Nanobody binding to human Protein yippee-like 1

The binder covers a patch of human Protein yippee-like 1 made of a strand, the leucine-rich loop that follows it, a nearby tryptophan and a short polar loop. This surface offers both hydrophobic side chains and backbone groups open to hydrogen bonding. The binder is a 124-residue nanobody. All structures and shifts in binding described here come from computation, not measurement.

Target sequence: MVKMTKSKTFQAYLPNCHRTYSCIHCRAHLANHDELISKSFQGSQGRAYLFNSVVNVGCGPAEERVLLTGLHAVADIYCENCKTTLGWKYEHAFESSQKYKEGKFIIELAHMIKDNGWE

Starting binder sequence: EVQLLESGGGEVQPGGSLRLSCAASGFTFSTYTMSWYRQAPGKQREWVSIIRSGGRTFYAESVKGRFTISRDNAKNTLYLQMSSLRAEDTAVYYCARGEPVSGGPAGSLIAKYWGQGTLVTVKP

This is the structural model for those sequences.
Amino acid sequence: MVKMTKSKTFQAYLPNCHRTYSCIHCRAHLANHDELISKSFQGSQGRAYLFNSVVNVGCGPAEERVLLTGLHAVADIYCENCKTTLGWKYEHAFESSQKYKEGKFIIELAHMIKDNGWE
Amino acid sequence: EVQLLESGGGEVQPGGSLRLSCAASGFTFSTYTMSWYRQAPGKQREWVSIIRSGGRTFYAESVKGRFTISRDNAKNTLYLQMSSLRAEDTAVYYCARGEPVSGGPAGSLIAKYWGQGTLVTVKP
Repeated sequence: MVKMTKSKTFQAYLPNCHRTYSCIHCRAHLANHDELISKSFQGSQGRAYLFNSVVNVGCGPAEERVLLTGLHAVADIYCENCKTTLGWKYEHAFESSQKYKEGKFIIELAHMIKDNGWE
Repeated sequence: EVQLLESGGGEVQPGGSLRLSCAASGFTFSTYTMSWYRQAPGKQREWVSIIRSGGRTFYAESVKGRFTISRDNAKNTLYLQMSSLRAEDTAVYYCARGEPVSGGPAGSLIAKYWGQGTLVTVKP
């Protein structure tokens, strides 16, 4: 389990021995690199990464949006610590070829920094 | 002012065909993604089809193979050719302009502006 205590600045911490991504604004831990599914996504702010799971992330309401790959229900996600926008969560994909994204999280590179455990 | 005027609805027998039109004004039609939605009595409005500015199309599974969305940018008009109509296709049909959303997936859109609708009734 990578989720730890909710105490000082952040609700959860990832172990220092993992390669971690953190919020660029407040440095809250967001994701373990081991949870990365794909680097081949694009957000309005540039490149984005798809993660299987994240920490310290809140979700807004899901909305149906037309994406390049068809209709999806997506929810904006934000850093729970500082409330900055991070990306989105795929709630539903209406095309069968896109179902692998359901329940997964996108964080745009513009909103995160490589923090712990990198060379 | 953005205006969208649907037309072409009417009564039709099962297996029949109709062509819906949506006349658009008040914006540069050719640069927007356009879509069709429908709302059956007592049900939520549901997505039917989308056509992007470049002509790429997507369809709900329930209409795929039976409905064809198209656009004529010179006439500022969106079309929905419906064929093999079924009783469950009975609904008020709305066209909508895709609206950019700040943030989120690149090029993602929502529907905010749509017309009064045109009624399609497929007789049993």

Numbering runs sequentially along each chain and follows no antibody scheme. All changes are in the binder, and target residues are always marked as such.

At the start, CDR3 residues G104, A106 and L109 form backbone-to-backbone hydrogen bonds with target S44, Q42 and V66, respectively. Framework W47 and CDR2 residues I50, R52 and F58 lie along the target stretch from V66 to L71.

1. The predicted verdict on V to E at position 101 is reduced binding. V101, in CDR3, only grazes target R65, and the glutamate version has no reliable pose. An acid near an arginine might seem attractive, and so light an original contact does not explain the loss. The starting binder remains the best design so far.

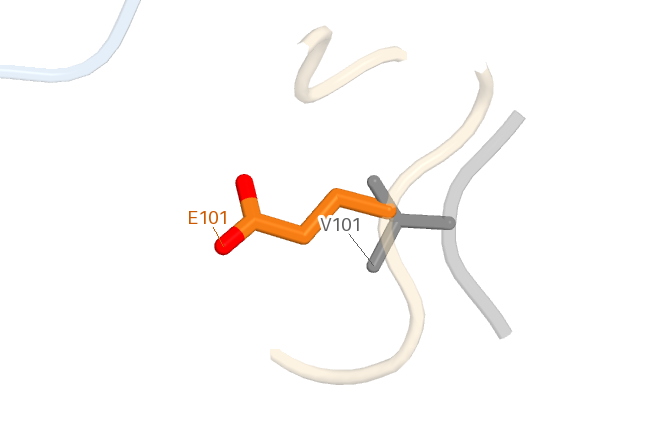
V to E at position 101, with the old binder laid onto the new pose, the old side chain gray and the new one orange; target residues, blue elsewhere, are too distant to appear. Throughout, dashed lines are the polar contacts of just the one model drawn; only those that persist from model to model count as bonds in the text.

2. The form with V to Q at position 101, P to S at position 105 and G to F at position 107 is predicted to grip the target less tightly. Beforehand, P105 rests against target L67 and W88, while V101 and G107 brush target R65 and V66, respectively. The new pose is uncertain. Lost proline packing may matter, but these CDR3 changes cannot be judged separately, and all are dropped.

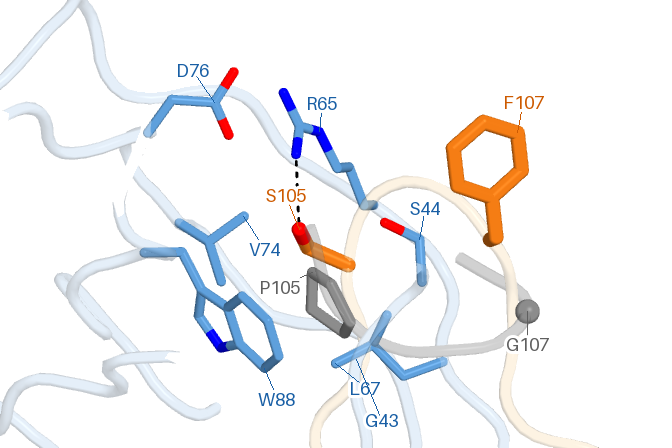
P to S at position 105 and G to F at position 107, with target residues including R65, L67 and W88.

3. With A to P at position 106, the binder is expected to bind more weakly than the best design so far. A106 lies against target Q42 and G43 and bonds to the backbone of the former. The proline version cannot be placed reliably. Proline lacks an amide hydrogen and restricts the backbone, either of which could upset that pairing.

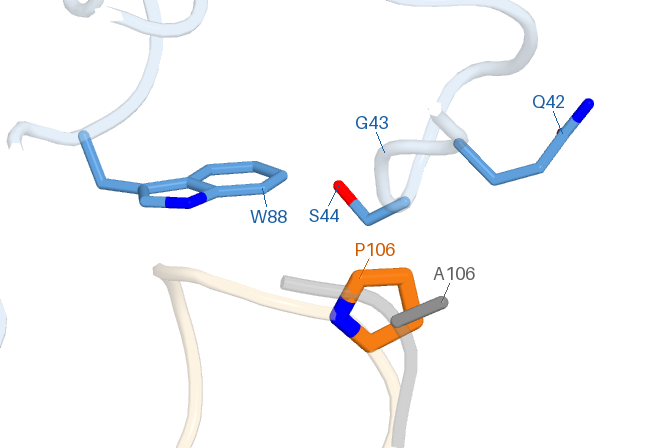
A to P at position 106, with target Q42, G43, S44 and W88.

4. Grafting P to K at position 105 onto the best design so far loosens its predicted grip. No dependable pose replaces the packing against target L67 and W88. A flexible, charged lysine probably suits that hydrophobic spot less well than a compact ring.

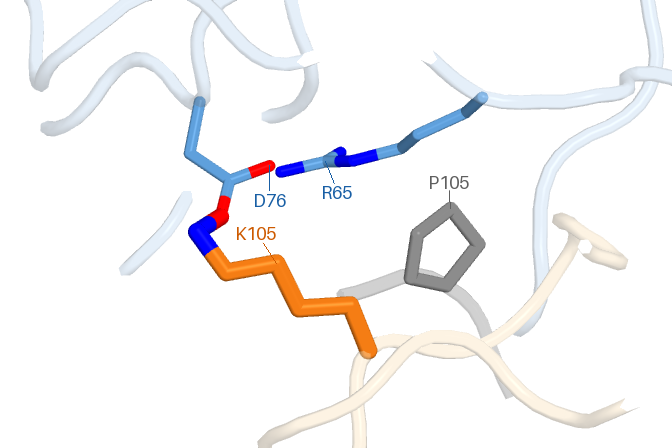
P to K at position 105, with target R65 and D76 and the old binder laid onto the new pose.

5. The computed verdict on A to L at position 106 is essentially unchanged binding. Leucine keeps the backbone bond to target Q42 and the packing against target Q42 and G43, while F58 loses touch with target G70. The larger side chain finds no new partner, and alanine stays.

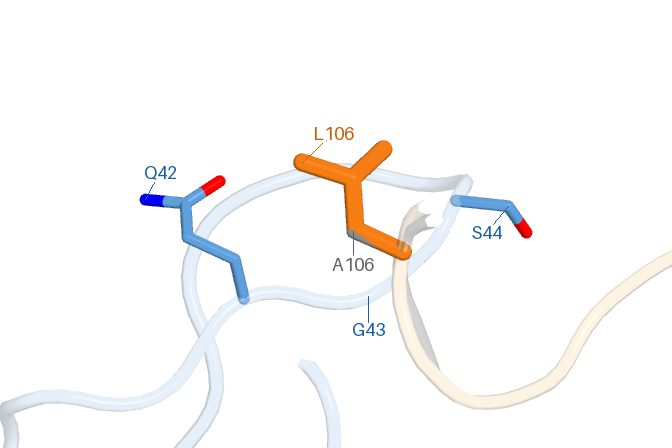
A to L at position 106, with target Q42, G43 and S44.

6. The form with P to F at position 105 is modelled as gripping less tightly. Its placement is uncertain, although phenylalanine could in principle suit proline's partners, target L67 and W88. Hydrophobicity alone seems insufficient, and proline's size or its hold on the loop's shape may matter more.

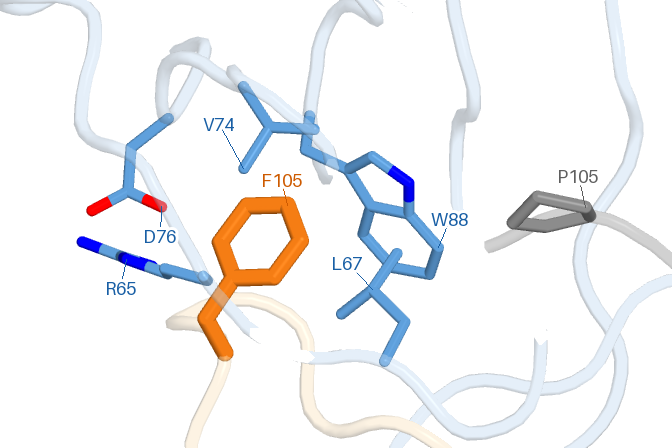
P to F at position 105, with the old binder overlaid on the new pose and target residues including L67, V74 and W88.

7. With F to I at position 29, R to L at position 52 and L to E at position 109, predicted binding is weaker than in the best design so far. F29, in CDR1, has no stable contact. R52 bonds to the backbone of target L67 and leans on target L68, while L109 pairs with and packs against target V66. No clear pose emerges afterward. Losing the arginine's bond or putting a charge beside valine could each be costly, but neither is tested alone.

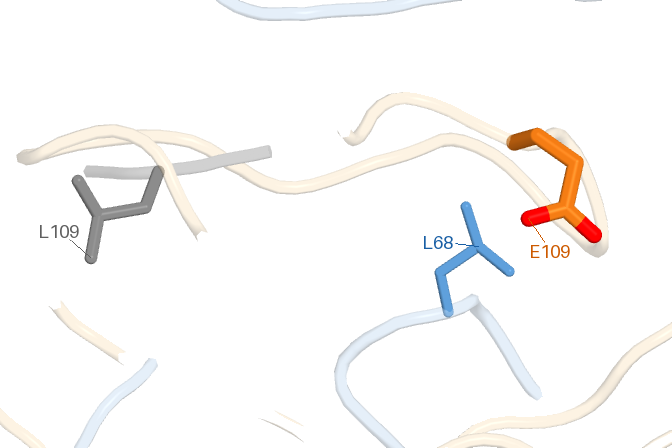
L to E at position 109, with target L68 and the old binder laid onto the new pose.

8. Grafting R to I at position 56 onto the best design so far leaves its predicted grip about the same. This CDR2 arginine only skims target L68, and isoleucine makes no lasting contact. I110 also loses its packing against target R65. Neither contact appears decisive here, and the change is not kept.

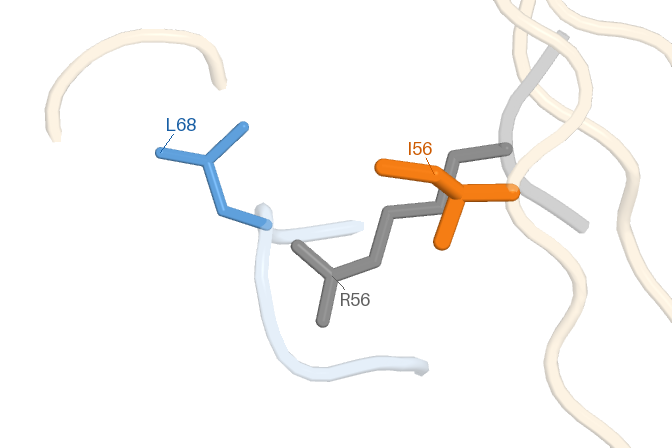
R to I at position 56, with target L68.

9. The predicted verdict on A to H at position 106 is much the same binding. Histidine preserves alanine's contacts with target Q42 and G43. Elsewhere, I50 reaches target G70 and P105 reaches target V74, but the added contacts bring no clear benefit, so alanine stays.

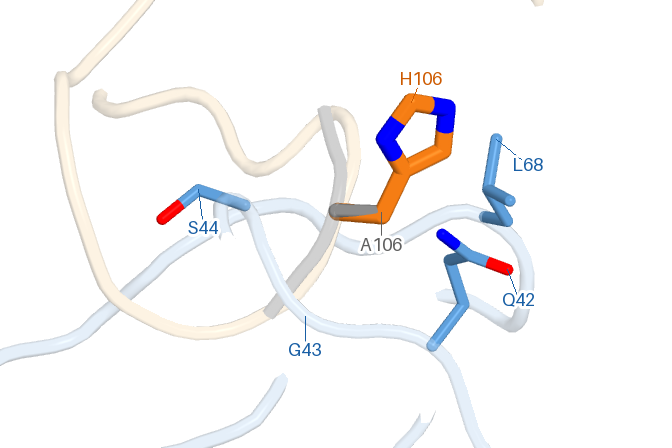
A to H at position 106, with target Q42, G43, S44 and L68.

10. The form with P to Y at position 105 is expected to hold the target less tightly. Like lysine and phenylalanine, tyrosine gives no trustworthy pose. All are larger than proline and release its backbone constraint, suggesting that the fit against target L67 and W88 needs a small, rigid residue.

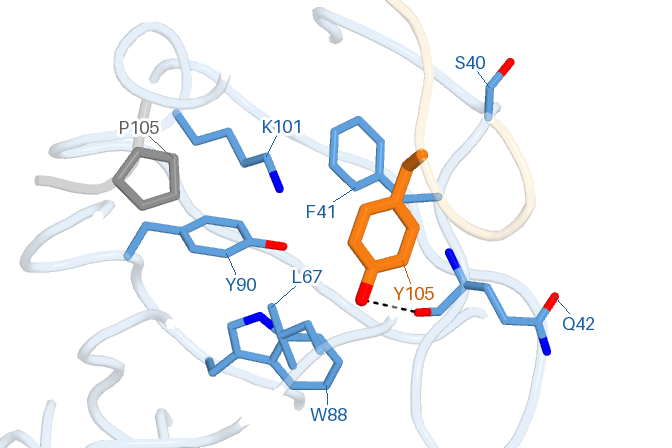
P to Y at position 105, with the old binder overlaid on the new pose and target residues including F41, L67, W88 and Y90.

11. With V to D at position 101, the binder is computed to bind more weakly than the best design so far. Valine's glancing contact with target R65 gives way to an unresolved pose. Both acids fare poorly here, perhaps through an effect on the CDR3 loop itself, though the contacts leave the cause open.

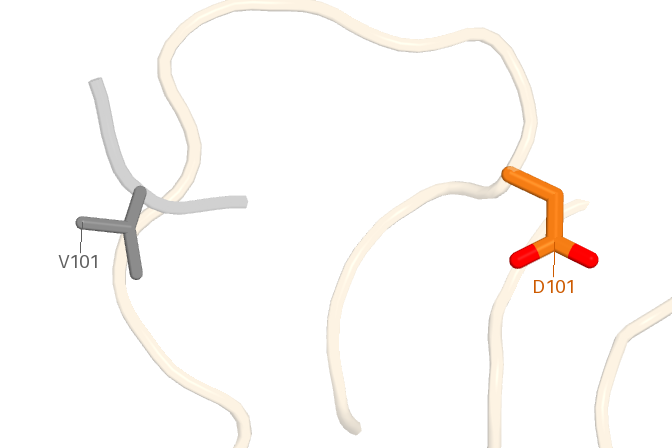
V to D at position 101, with the old binder laid onto the new pose and no target residue near enough to draw.

12. Grafting A to T at position 106 onto the best design so far weakens its modelled grip. The pose is too uncertain to tell whether pairing with target Q42 survives. Since leucine and histidine are tolerated, bulk is an unlikely cause. Threonine branches right beside the backbone and may disfavor the shape this pairing needs.

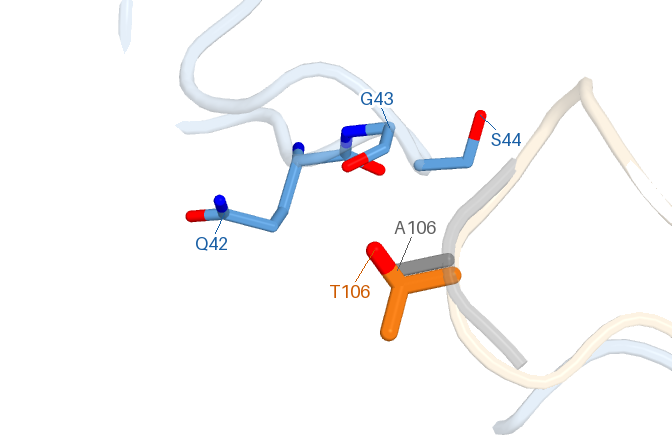
A to T at position 106, with target Q42, G43 and S44.

13. The predicted verdict on L to V at position 109 is improved binding. Valine makes the same backbone bond and packing with target V66 as leucine, so the contacts do not explain the gain. Its preference for an extended backbone may steady the pairing with the target strand. This becomes the best design so far.

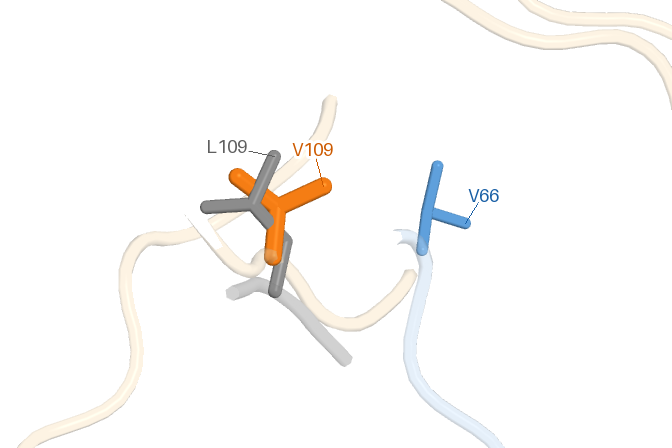
L to V at position 109, with target V66.

14. The form with G to W at position 98 is predicted to grip the target far more tightly. Glycine, near the base of CDR3, has no stable contact, whereas tryptophan lies against target R65, V66 and L71. Its broad ring probably fills unused space over hydrophobic side chains and the arginine's aliphatic stem. Framework Y37 also gains a hydrogen bond to target E64, while target R65 gains packing from V101 and a bond from the G103 backbone. W98 is carried forward with V109.

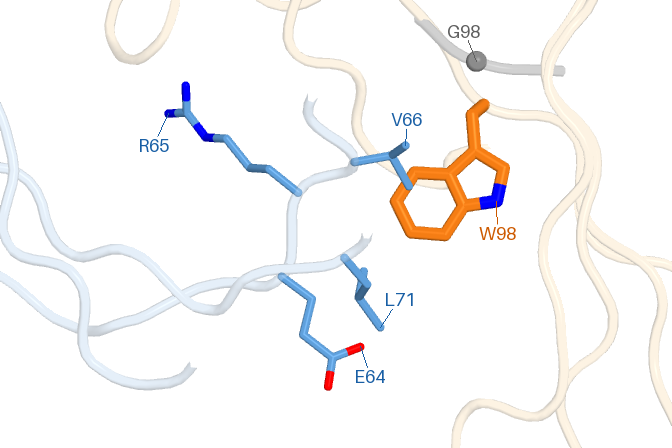
G to W at position 98, with target E64, R65, V66 and L71.

15. With R to Q at position 56, F to N at position 58 and G to Y at position 103, predicted binding is far weaker than in the best design so far. In that design, R56 bonds to the backbone of target L68, F58 covers target T69, G70 and E95, and the G103 backbone bonds to target R65. The variant has no reliable pose. Lost aromatic packing or a crowded CDR3 could be responsible, but no single change can be blamed.

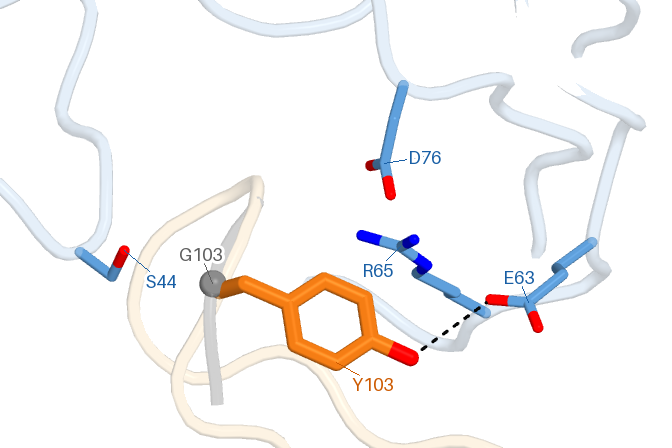
G to Y at position 103, with target S44, E63, R65 and D76.

16. Grafting A to R at position 106 onto the best design so far leaves its expected grip roughly unchanged. The contacts with target Q42 and G43 persist. R52 gains packing against target L68 and I110 against target R65, while S108 loses its bond to target R65 and its contact with target L67. These shifts may offset each other, and the change is set aside.

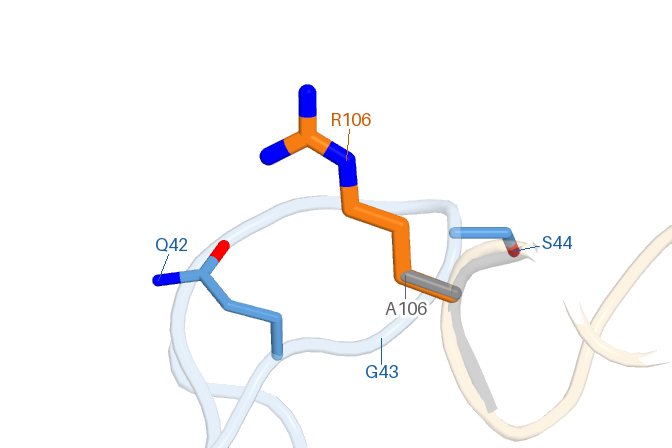
A to R at position 106, with target Q42, G43 and S44.

17. The computed verdict on G to S at position 104 is greatly reduced binding. G104 pairs its backbone with that of target S44, and the serine version cannot be placed with confidence. The loop may need backbone angles that favor glycine, or may lack room for even a small side chain. Glycine stays.

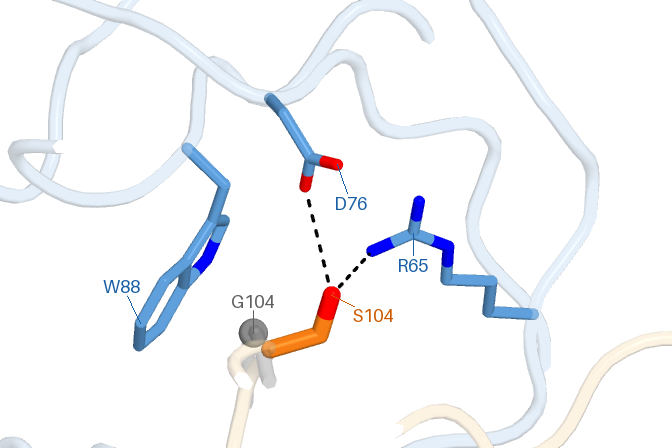
G to S at position 104, with target R65, D76 and W88.

18. The form with F to H at position 58, W to L at position 98 and S to E at position 108 is predicted to grip far less tightly. The changes replace the ring over target T69, G70 and E95, the ring over target R65, V66 and L71, and a serine that bonds to target R65 and touches target L67. The new pose is unresolved. Losing W98 plausibly contributes, given design 14, but its share is unknown.

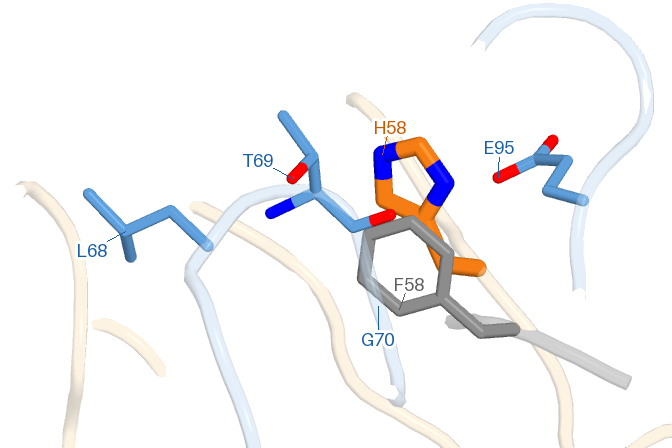
F to H at position 58, with target L68, T69, G70 and E95.

19. With F to I at position 29, G to S at position 54 and A to R at position 106, the binder is predicted to bind slightly more strongly than the best design so far. Positions 29 in CDR1 and 54 in CDR2 make no stable contact before or after, and R106 keeps alanine's contacts with target Q42 and G43. T33 gains packing against target V66, while S108 loses it against target L67. R106 alone is neutral in design 16, and the source of this small gain is unclear. All three changes are kept.

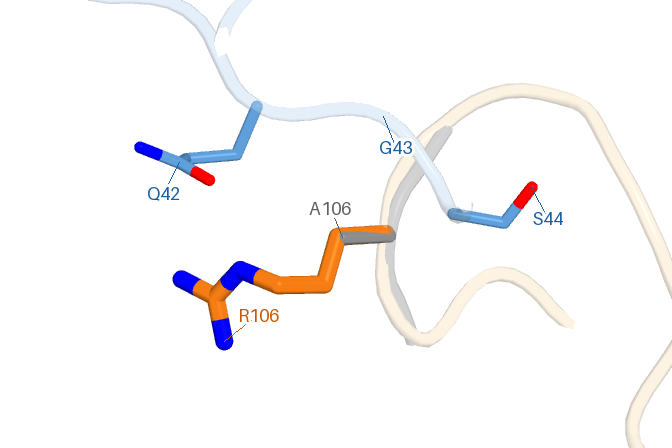
A to R at position 106, shown beside target Q42, G43 and S44.

Design 19 is the best overall, carrying I29, S54, W98, R106 and V109. Its predicted binding is far better than that of the starting binder, and its interface is modelled with moderate confidence.

Final binder sequence: EVQLLESGGGEVQPGGSLRLSCAASGFTISTYTMSWYRQAPGKQREWVSIIRSSGRTFYAESVKGRFTISRDNAKNTLYLQMSSLRAEDTAVYYCARWEPVSGGPRGSVIAKYWGQGTLVTVKP

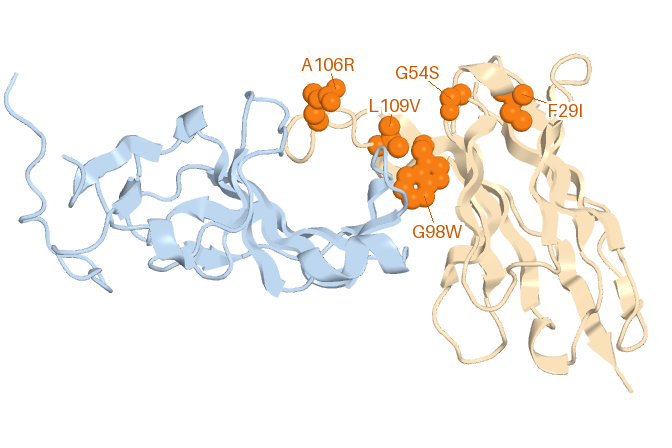
The whole final complex, with the target pale blue, the binder pale orange and the side chains that differ from the start as orange spheres.

On this target, the predictions favor a binder that combines hydrophobic cover with backbone pairing. The largest gain comes from tryptophan at position 98, lying over target R65, V66 and L71. Valine is preferred to leucine at position 109, opposite target V66. Around them, the final model places W47, I50 and F58 against the target stretch from V66 to L71, R52 and R56 on the backbone of target L67 and L68, Y37 on target E64 and S108 on target R65. These supporting roles rest mainly on contacts, with little evidence from single changes.

At the CDR3 tip, the predictions favor glycine at position 104, paired with target S44, and proline at position 105, against target L67 and W88. Position 106 pairs with target Q42 through its backbone and accepts alanine, leucine, histidine or arginine. The predictions argue against acids at position 101, serine at 104, lysine or large aromatics at 105, and proline or threonine at 106.